The target, a DUF1292 domain-containing protein from Paenibacillaceae: MKTPSLDDVKPLSILKEVFGEEVLLEDETGASEAQRILAEFEVDGVRYAVLQSHRMKREDETALYHIVTDEQGELQLAEVPDDDEWETILELYDEMTVSFDE

The starting design, a 75-residue minibinder: SELERIREGAEAIARFLRENPDFSDVRDDLSEMLSDLMLRLNEFPEETEDVREVRELIIAAFAQAGVNVLRFPNN

Co-folded model of the target and the binder:
């Protein structure tokens, strides 16, 4: 598998345009937690979002999801089950944030 | 009671949002307060009618602050 670089990243704002900077993410049990949308981007045709709750921010953690659409065209999030994909994309996200310091 | 304290907190935040339409300077603080109330509410073991009412108040307060629900898809 090719290792993506910053040149491969296409920034997105599809979630932010619909929901703004923060969403209340509701799981299948009905429990909810507010999540800030830190970034949206596409790599090799795959769409990603990086989210962070207030609890996660205090622990310096983030969550990565795929951005998908349901049969009705509504935006949804899905887990990234492949640990290598998860780590690779989050490393790329970290590189994105460091690049702005220059 | 704990439930009544959570309800009072949600109502106070909702009132603040109605009275302060330019809340951008405190948005993160308000979101954090609402998030803490929701986490406390999630500790209740049953979704009684009273718990559901308070959850709806918190969700409505989030919506006033511009934070709307995004449903995570079911498996």
């Amino acid at each position: 598998m090719k290792t993506p670089s910053l040149d491969d990243v296409k920034p997105l704002s599809i979630l932010k345009e619909v929901f703004g900077e923060e969403v209340l993410l509701e799981d299948e049990t009905g429990a909810s937690e507010a999540q800030r949308i830190l970034a949206e981007f596409e790599v090799d045709g795959v769409r990603y979002a990086v989210l962070q709750s207030h609890r996660m921010k205090r622990e310096d953690e983030t969550a990565l999801y795929h951005i998908v659409t349901d049969e009705q065209g509504e935006l949804q999030l899905a887990e990234v089950p492949d640990d290598d994909e998860w780590e690779t994309i989050l490393e790329l996200y970290d590189e994105m944030t460091v690049s702005f310091d220059e | 009671s704990e439930l009544e304290r959570i309800r009072e907190g949600a109502e106070a935040i909702a009132r603040f949002l109605r009275e302060n339409p330019d809340f951008s300077d405190v948005r993160d603080d308000l979101s954090e307060m609402l998030s803490d109330l929701m986490l406390r509410l999630n500790e209740f073991p049953e979704e009684t009618e009273d718990v559901r009412e308070v959850r709806e108040l918190i969700i409505a307060a989030f919506a006033q602050a511009g934070v709307n629900v995004l449903r995570f898809p079911n498996n």

The site centers on the target strand from Glu22 to Asp27, with hydrophobic Phe19, Tyr65 and Leu77 nearby. A binder strand pairs with it, while the binder's second helix faces target His54 and Arg58. Every structure and outcome here is a computed prediction, not a laboratory measurement. Swapped residues are always the binder's, and the partners they touch are the target's.

The first step puts alanine in place of Glu53, histidine in place of Asn68 and phenylalanine in place of Pro73. Glu53 has no steady partner, Asn68 pairs backbones with Leu24, and Pro73 rests against Gln76. The swaps likely favor complex formation and are kept. Phe73 adds contact with Val68, and both it and binder Arg71 gain backbone hydrogen bonds to Leu77. Removing proline frees a backbone NH, which may help extend the pairing.

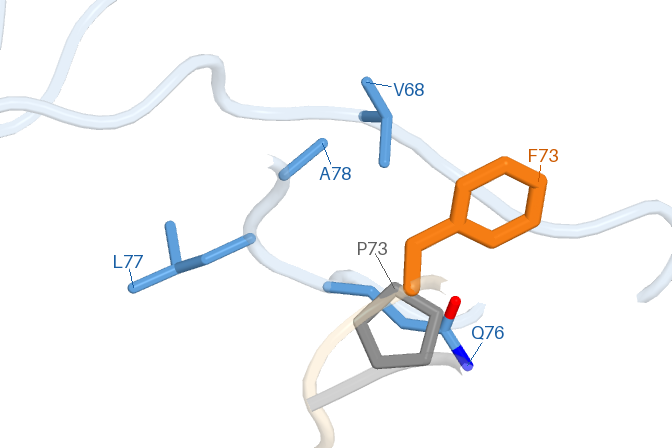
Phenylalanine in place of Pro73 near target Val68, Gln76 and Leu77, with the old side chain gray, the new one orange and target residues blue. These views use one predicted model apiece and draw its polar contacts as dashes; the text follows the consensus of the predictions, so the two can differ.

Next come histidine in place of Ser31, which hydrogen-bonds to Glu22 and His54, and tyrosine in place of Leu70, which nestles among Phe19, Val23, Leu25, Gln76 and Leu77. Honestly, this mutant looks like a large step backward in the prediction. No reliable placement emerges. Tyrosine may overfill that mostly hydrophobic pocket, though histidine could also contribute.

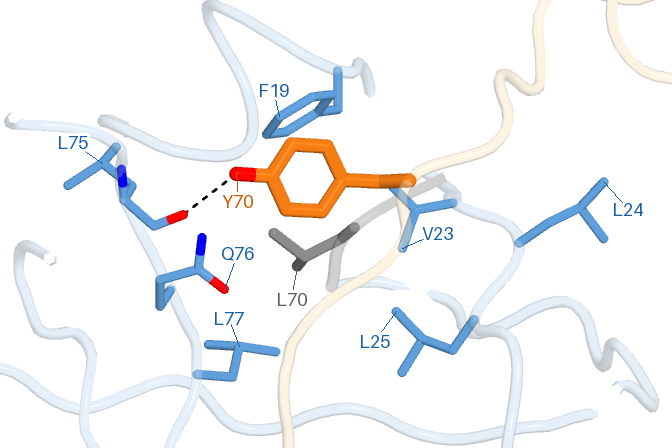
Tyrosine in place of Leu70, among target Phe19, Val23, Leu25 and Leu77.

Alanine goes in place of Glu32, which touches His54 and salt-bridges Arg58, and leucine in place of Arg55, which grazes Gly30 and Ala31. With these swaps, the binder is expected to grip more loosely than the best design so far. Ala32 still meets His54, but the salt bridge disappears, a plausible cost. Binder Leu70 also loses Leu25.

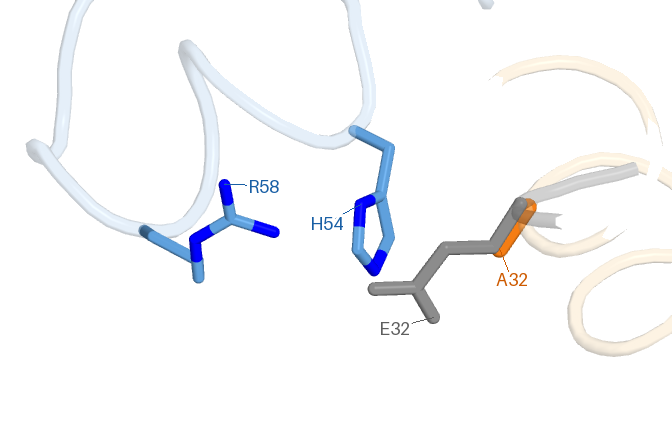
Alanine in place of Glu32, beside target His54 and Arg58.

The next step tries leucine in place of Asn42, arginine in place of Phe72 and serine in place of Phe73. Asn42 hydrogen-bonds to Ser32's backbone, Phe72 lies among Leu25, Asp27, Tyr65 and Leu77 through Glu79, and Phe73 touches Val68 and Gln76. The predicted consequence for complex formation is no real difference, so nothing is kept. Arg72 salt-bridges Asp27 and hydrogen-bonds to Tyr65, perhaps offsetting lost packing, while Ser73 preserves the backbone pairing.

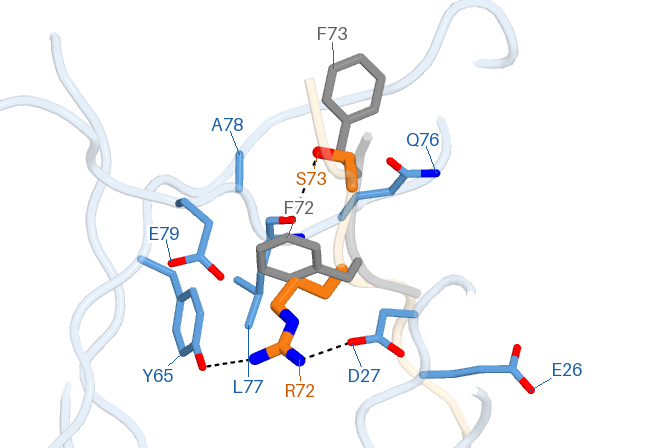
Arginine in place of Phe72 and serine in place of Phe73, near target Asp27, Tyr65 and Leu77.

On the third helix, glutamate goes in place of Arg55, methionine in place of Ile59 and isoleucine in place of Phe62. The first two old residues only brush the target, while Phe62 covers Leu24 and Ala34. Against the best design so far, this likely loses heavily on binding. The complex becomes too uncertain to interpret; losing the aromatic cover or adding acid near an acidic target could be responsible.

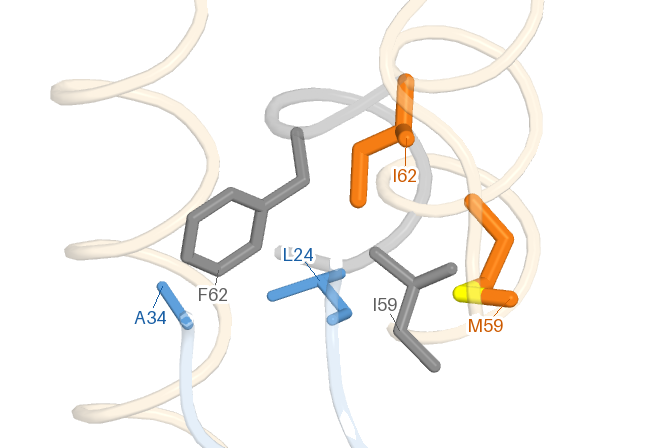
Isoleucine in place of Phe62 and methionine in place of Ile59, by target Leu24 and Ala34.

Then come leucine in place of Val67, glutamate in place of Arg71 and glutamine in place of Asn74. Val67 touches Glu22 through Leu24, Arg71 salt-bridges Glu26, and Asn74 meets Glu28. The combination likely disfavors complex formation strongly. Leu67 retains only Glu22, and Glu71, despite hydrogen-bonding to Gln76, sits near the like-charged Glu26. Repulsion and poorer packing probably add up.

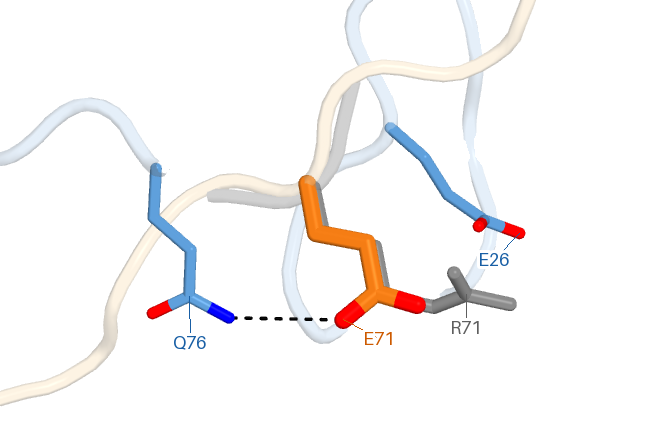
Glutamate in place of Arg71, near target Glu26 and Gln76.

Leucine in place of Ser31, methionine in place of Arg55 and histidine in place of Phe72 alter the Glu22 and His54 hydrogen bonds, a glancing contact and the ring against Tyr65, respectively. The modelled mutant looks like a wash and is set aside. Leu31 forfeits both bonds, but His72 keeps much of the packing and hydrogen-bonds to Glu79, possibly compensating.

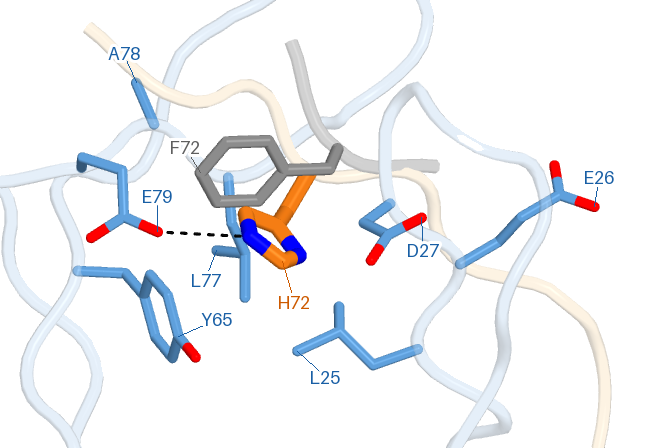
Histidine in place of Phe72, among target Leu25, Tyr65, Leu77 and Glu79.

Methionine goes in place of Ala65, which has no steady partner, tyrosine in place of Phe72, between Leu25 and Tyr65, and serine in place of Asn74, beside Glu28. The binder is now predicted to grip more tightly, and all three swaps carry forward. Tyr72 retains most of the ring's contacts, Ser74 hydrogen-bonds to Glu28, and binder Phe73 gains a backbone bond to Glu79. Longer strand pairing may explain the gain.

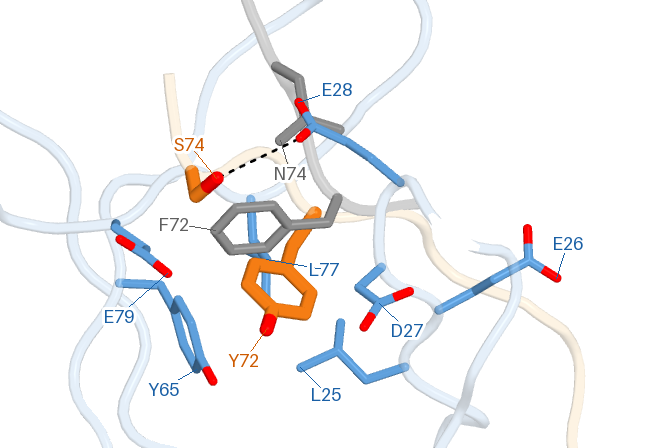
Tyrosine in place of Phe72 and serine in place of Asn74, near target Leu25, Glu28, Tyr65 and Glu79.

The following step puts serine in place of Glu32, asparagine in place of Arg71 and asparagine in place of Tyr72. These residues respectively engage Arg58, Leu77's backbone and the patch around Tyr65. For complex formation, the computed consequence is a loss. The Arg58 salt bridge goes, and Asn72 hydrogen-bonds to Glu79 but no longer reaches Leu77. Both deficits plausibly matter.

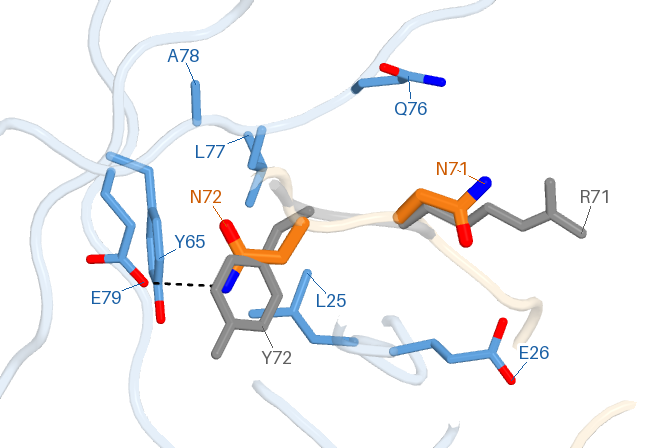
Asparagine in place of both Arg71 and Tyr72, near target Tyr65, Gln76, Leu77 and Glu79.

Next are valine in place of Asp28, histidine in place of Met38 and methionine in place of Phe62. Asp28 skims Arg36 and His54, while the other two lean on Leu24. Against the best design so far, these likely lose by a wide margin. His38 hydrogen-bonds to Ser32, but Met62 abandons Leu24 and binder Ser31 loses its bond to His54. Poorer hydrophobic cover of Leu24 is a reasonable suspect.

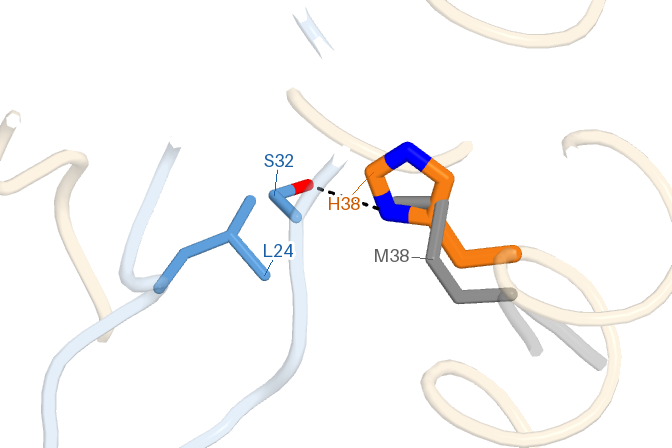
Histidine in place of Met38, beside target Leu24 and Ser32.

Valine goes in place of Ser35, tyrosine in place of Val67 and methionine in place of His68. Ser35 grazes Ala34 and His54, Val67 lines Glu22 through Leu24, and His68 pairs with Leu24. The swaps likely disfavor complex formation severely. Met68 reaches Phe19 and Tyr67 hydrogen-bonds to Glu22, but Tyr67 misses Leu24 and binder Ser31 loses both hydrogen bonds. The bulky ring may displace the neighboring helix.

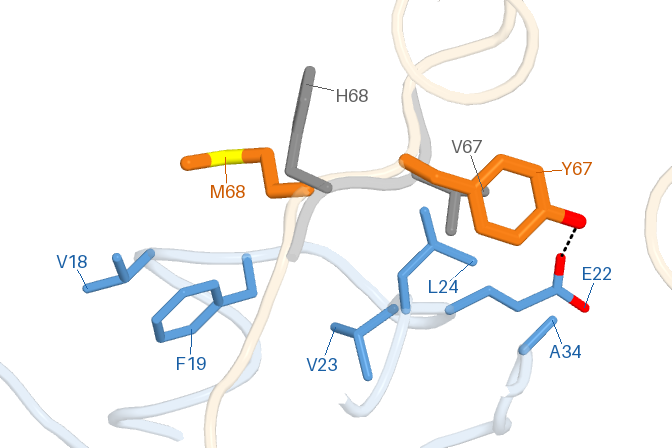
Tyrosine in place of Val67 and methionine in place of His68, near target Phe19, Glu22 and Leu24.

Now aspartate goes in place of Ser31, the partner of Glu22 and His54, and also in place of Gly66, which brushes Phe19. This mutant looks like an improvement in the prediction and becomes the best design so far. Asp31 keeps the His54 bond but brings negative charge near Glu22, and Asp66 adds no contact. The contacts do not explain the gain.

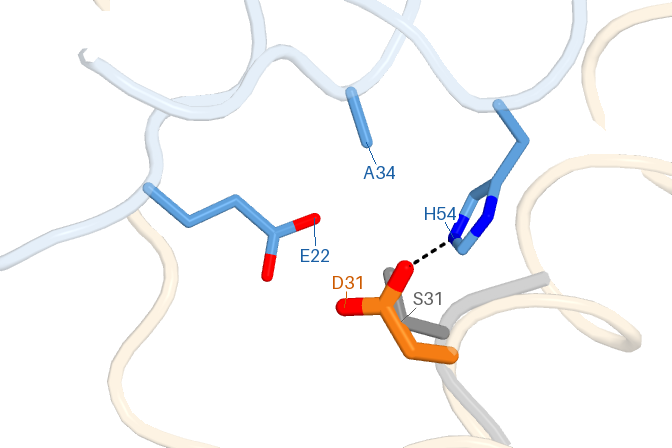
Aspartate in place of Ser31, near target Glu22, Ala34 and His54.

Serine returns in place of Asp31, beside His54, with leucine in place of both Tyr72, against Tyr65, and Phe73, against Glu28 and Gln76. The binder is expected to grip about as tightly as before, so the swaps are dropped. Ser31 regains its Glu22 bond, and both leucines preserve the backbone pairing and much of the packing. Aromatic rings seem optional here.

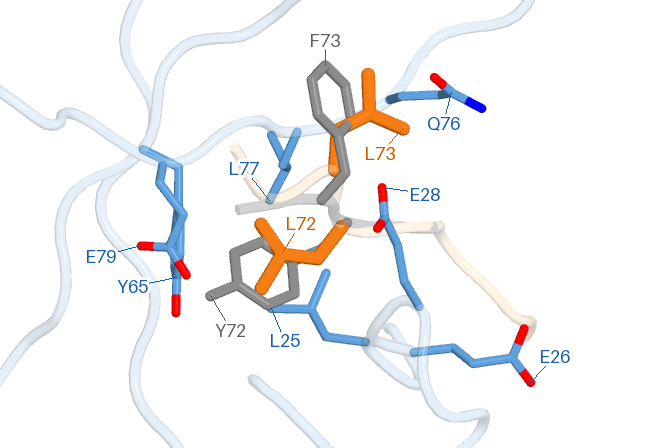
Leucine in place of both Tyr72 and Phe73, near target Leu25, Tyr65, Gln76 and Leu77.

Tyrosine goes in place of Leu39, which touches Glu33, phenylalanine in place of His68, paired with Leu24, and leucine in place of Val69, against Leu24 and Glu26. The predicted consequence for complex formation is a large loss. No trustworthy arrangement results. One possibility is that the pairing depends on valine's compact, strand-favoring shape.

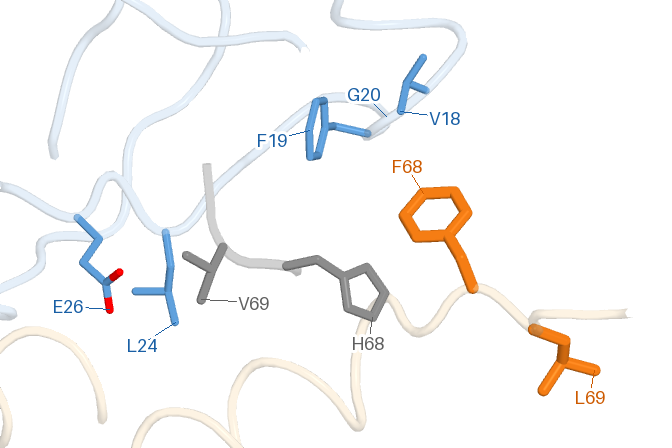
Phenylalanine in place of His68 and leucine in place of Val69, overlaid on the earlier pose near target Phe19, Leu24 and Glu26.

Then come leucine in place of Asp31, valine in place of Arg71 and tyrosine in place of Ser74, whose partners include His54, Glu26 and Glu79, respectively. Against the best design so far, this likely loses badly on binding. The His54 hydrogen bond and Glu26 salt bridge vanish, as does binder Glu32's bridge to Arg58. Since Leu31 appeared in an earlier tie, the lost bridges seem the likelier cause.

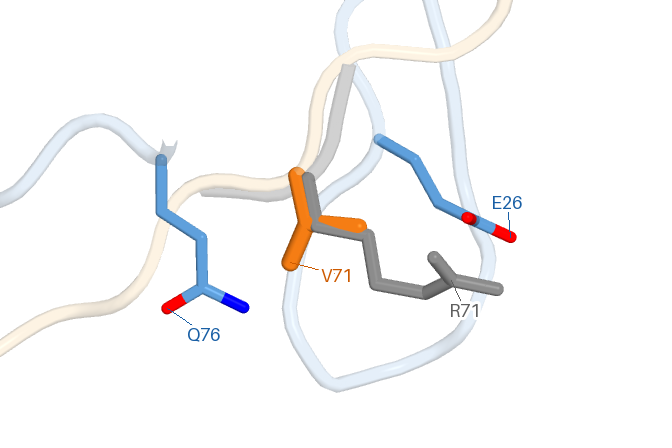
Valine in place of Arg71, near target Glu26 and Gln76.

Arginine goes in place of Glu32, the partner of His54 and Arg58, and leucine in place of Ser35, which skims Ala34 and His54. The pair likely disfavors complex formation strongly. Leu35 settles against His54, but Arg32 finds no steady partner and binder Leu39 loses Glu33. A positive charge probably suits Arg58's neighborhood poorly.

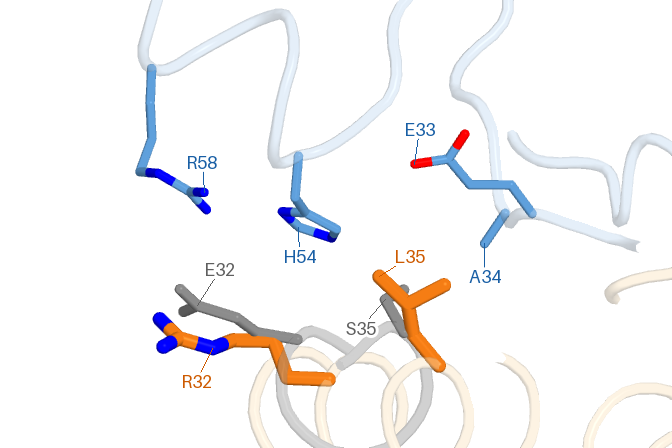
Arginine in place of Glu32 and leucine in place of Ser35, near target His54 and Arg58.

Another step tries leucine in place of Asn42, which touches Ala31 and hydrogen-bonds to Ser32's backbone, and arginine in place of Tyr72, in the Tyr65 patch. Honestly, the modelled mutant looks like a major step backward. Leu42 loses the hydrogen bond, and Arg72 salt-bridges Asp27 and Glu79 but leaves Leu77. Both substitutions featured in an earlier tie, so their cost apparently depends on the surrounding sequence.

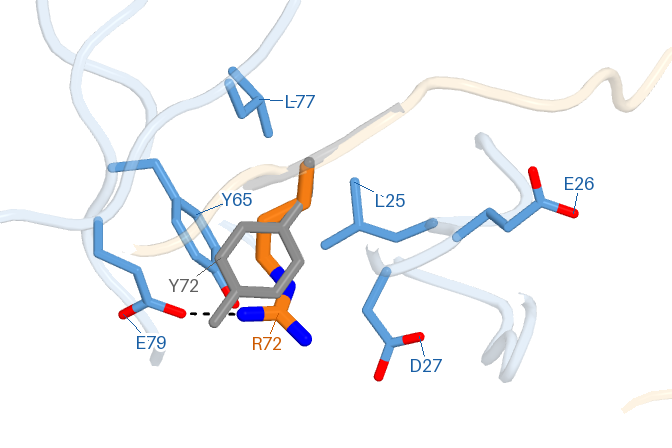
Arginine in place of Tyr72, near target Asp27, Tyr65, Leu77 and Glu79.

Methionine goes in place of Val67, beside Glu22 and Val23, with tyrosine in place of both Phe73, against Glu28 and Gln76, and Ser74, against Glu79. With these swaps, the predicted grip is far looser. Met67 trades Val23 for Ala34, Tyr73 adds a hydrogen bond to Gln76, and Tyr74 still meets Glu79. These modest changes leave the size of the loss unexplained.

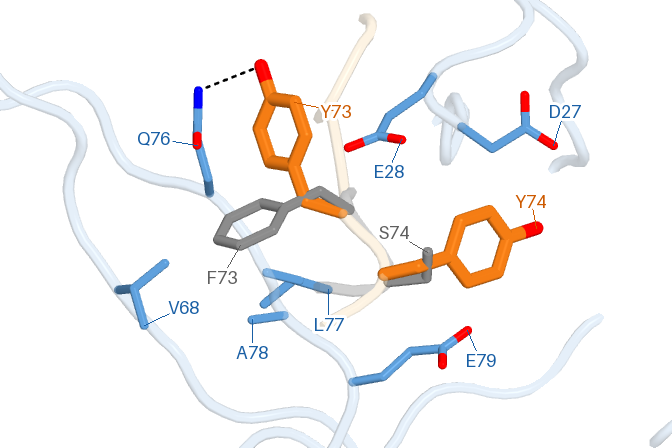
Tyrosine in place of both Phe73 and Ser74, near target Glu28, Gln76 and Glu79.

Phenylalanine goes in place of both His68 and Val69, which meet Leu24, and arginine in place of Tyr72, against Tyr65 and Leu77. The computed consequence for complex formation is a steep loss. The binder cannot be placed dependably. As before, enlarging positions 68 and 69 together may disturb the pairing, though Arg72 could share responsibility.

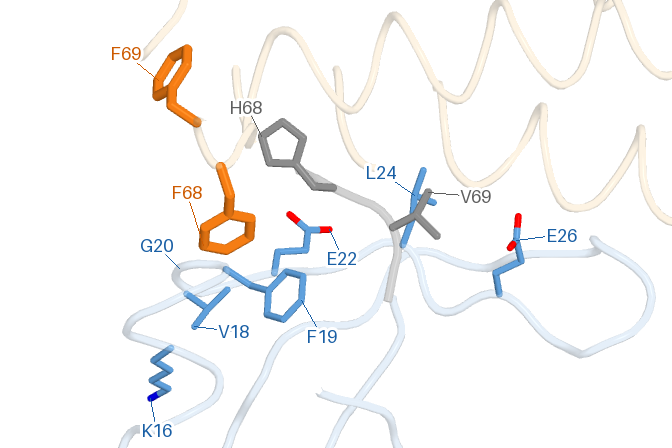
Phenylalanine in place of both His68 and Val69, overlaid on the earlier pose near target Phe19, Leu24 and Glu26.

The best design overall carries Asp31, Ala53, Met65, Asp66, His68, Tyr72, Phe73 and Ser74. Its interface is confidently modelled, and it is predicted to bind far better than the start.

Its sequence: SELERIREGAEAIARFLRENPDFSDVRDDLDEMLSDLMLRLNEFPEETEDVRAVRELIIAAFAQMDVHVLRYFSN

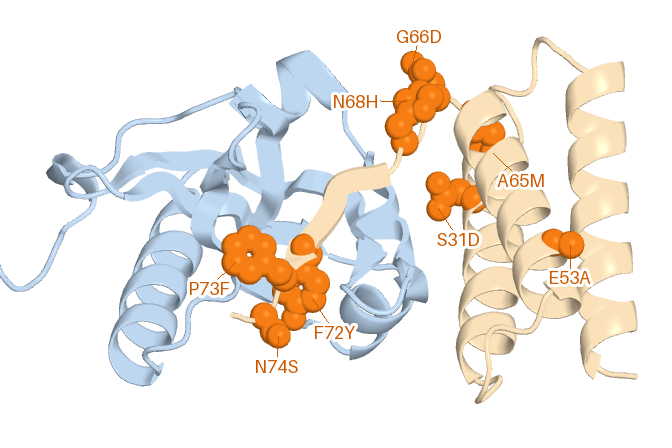
The final complex, with the target pale blue, the binder pale orange and side chains that differ from the start as orange spheres.

The predictions favor a binder whose residues 68 to 73 pair backbones with target Leu24, Glu26, Leu77 and Glu79, without proline at 73. On the binder, they favor compact valines at 67 and 69, leucine at 70 in the Phe19 pocket, Phe62 over target Leu24, and a ring or leucine at 72 against target Tyr65. Charges should complement the target, with Arg71 facing Glu26 and Glu32 facing Arg58. Position 73 accepts varied side chains, and small polar residues serve at 31 and 74.

The changes to avoid are extra bulk at 67, 69 or 70, tyrosine at 74, loss of the ring at 62, and removal or reversal of either salt bridge. Because the swaps always come in groups, each of these preferences remains an inference.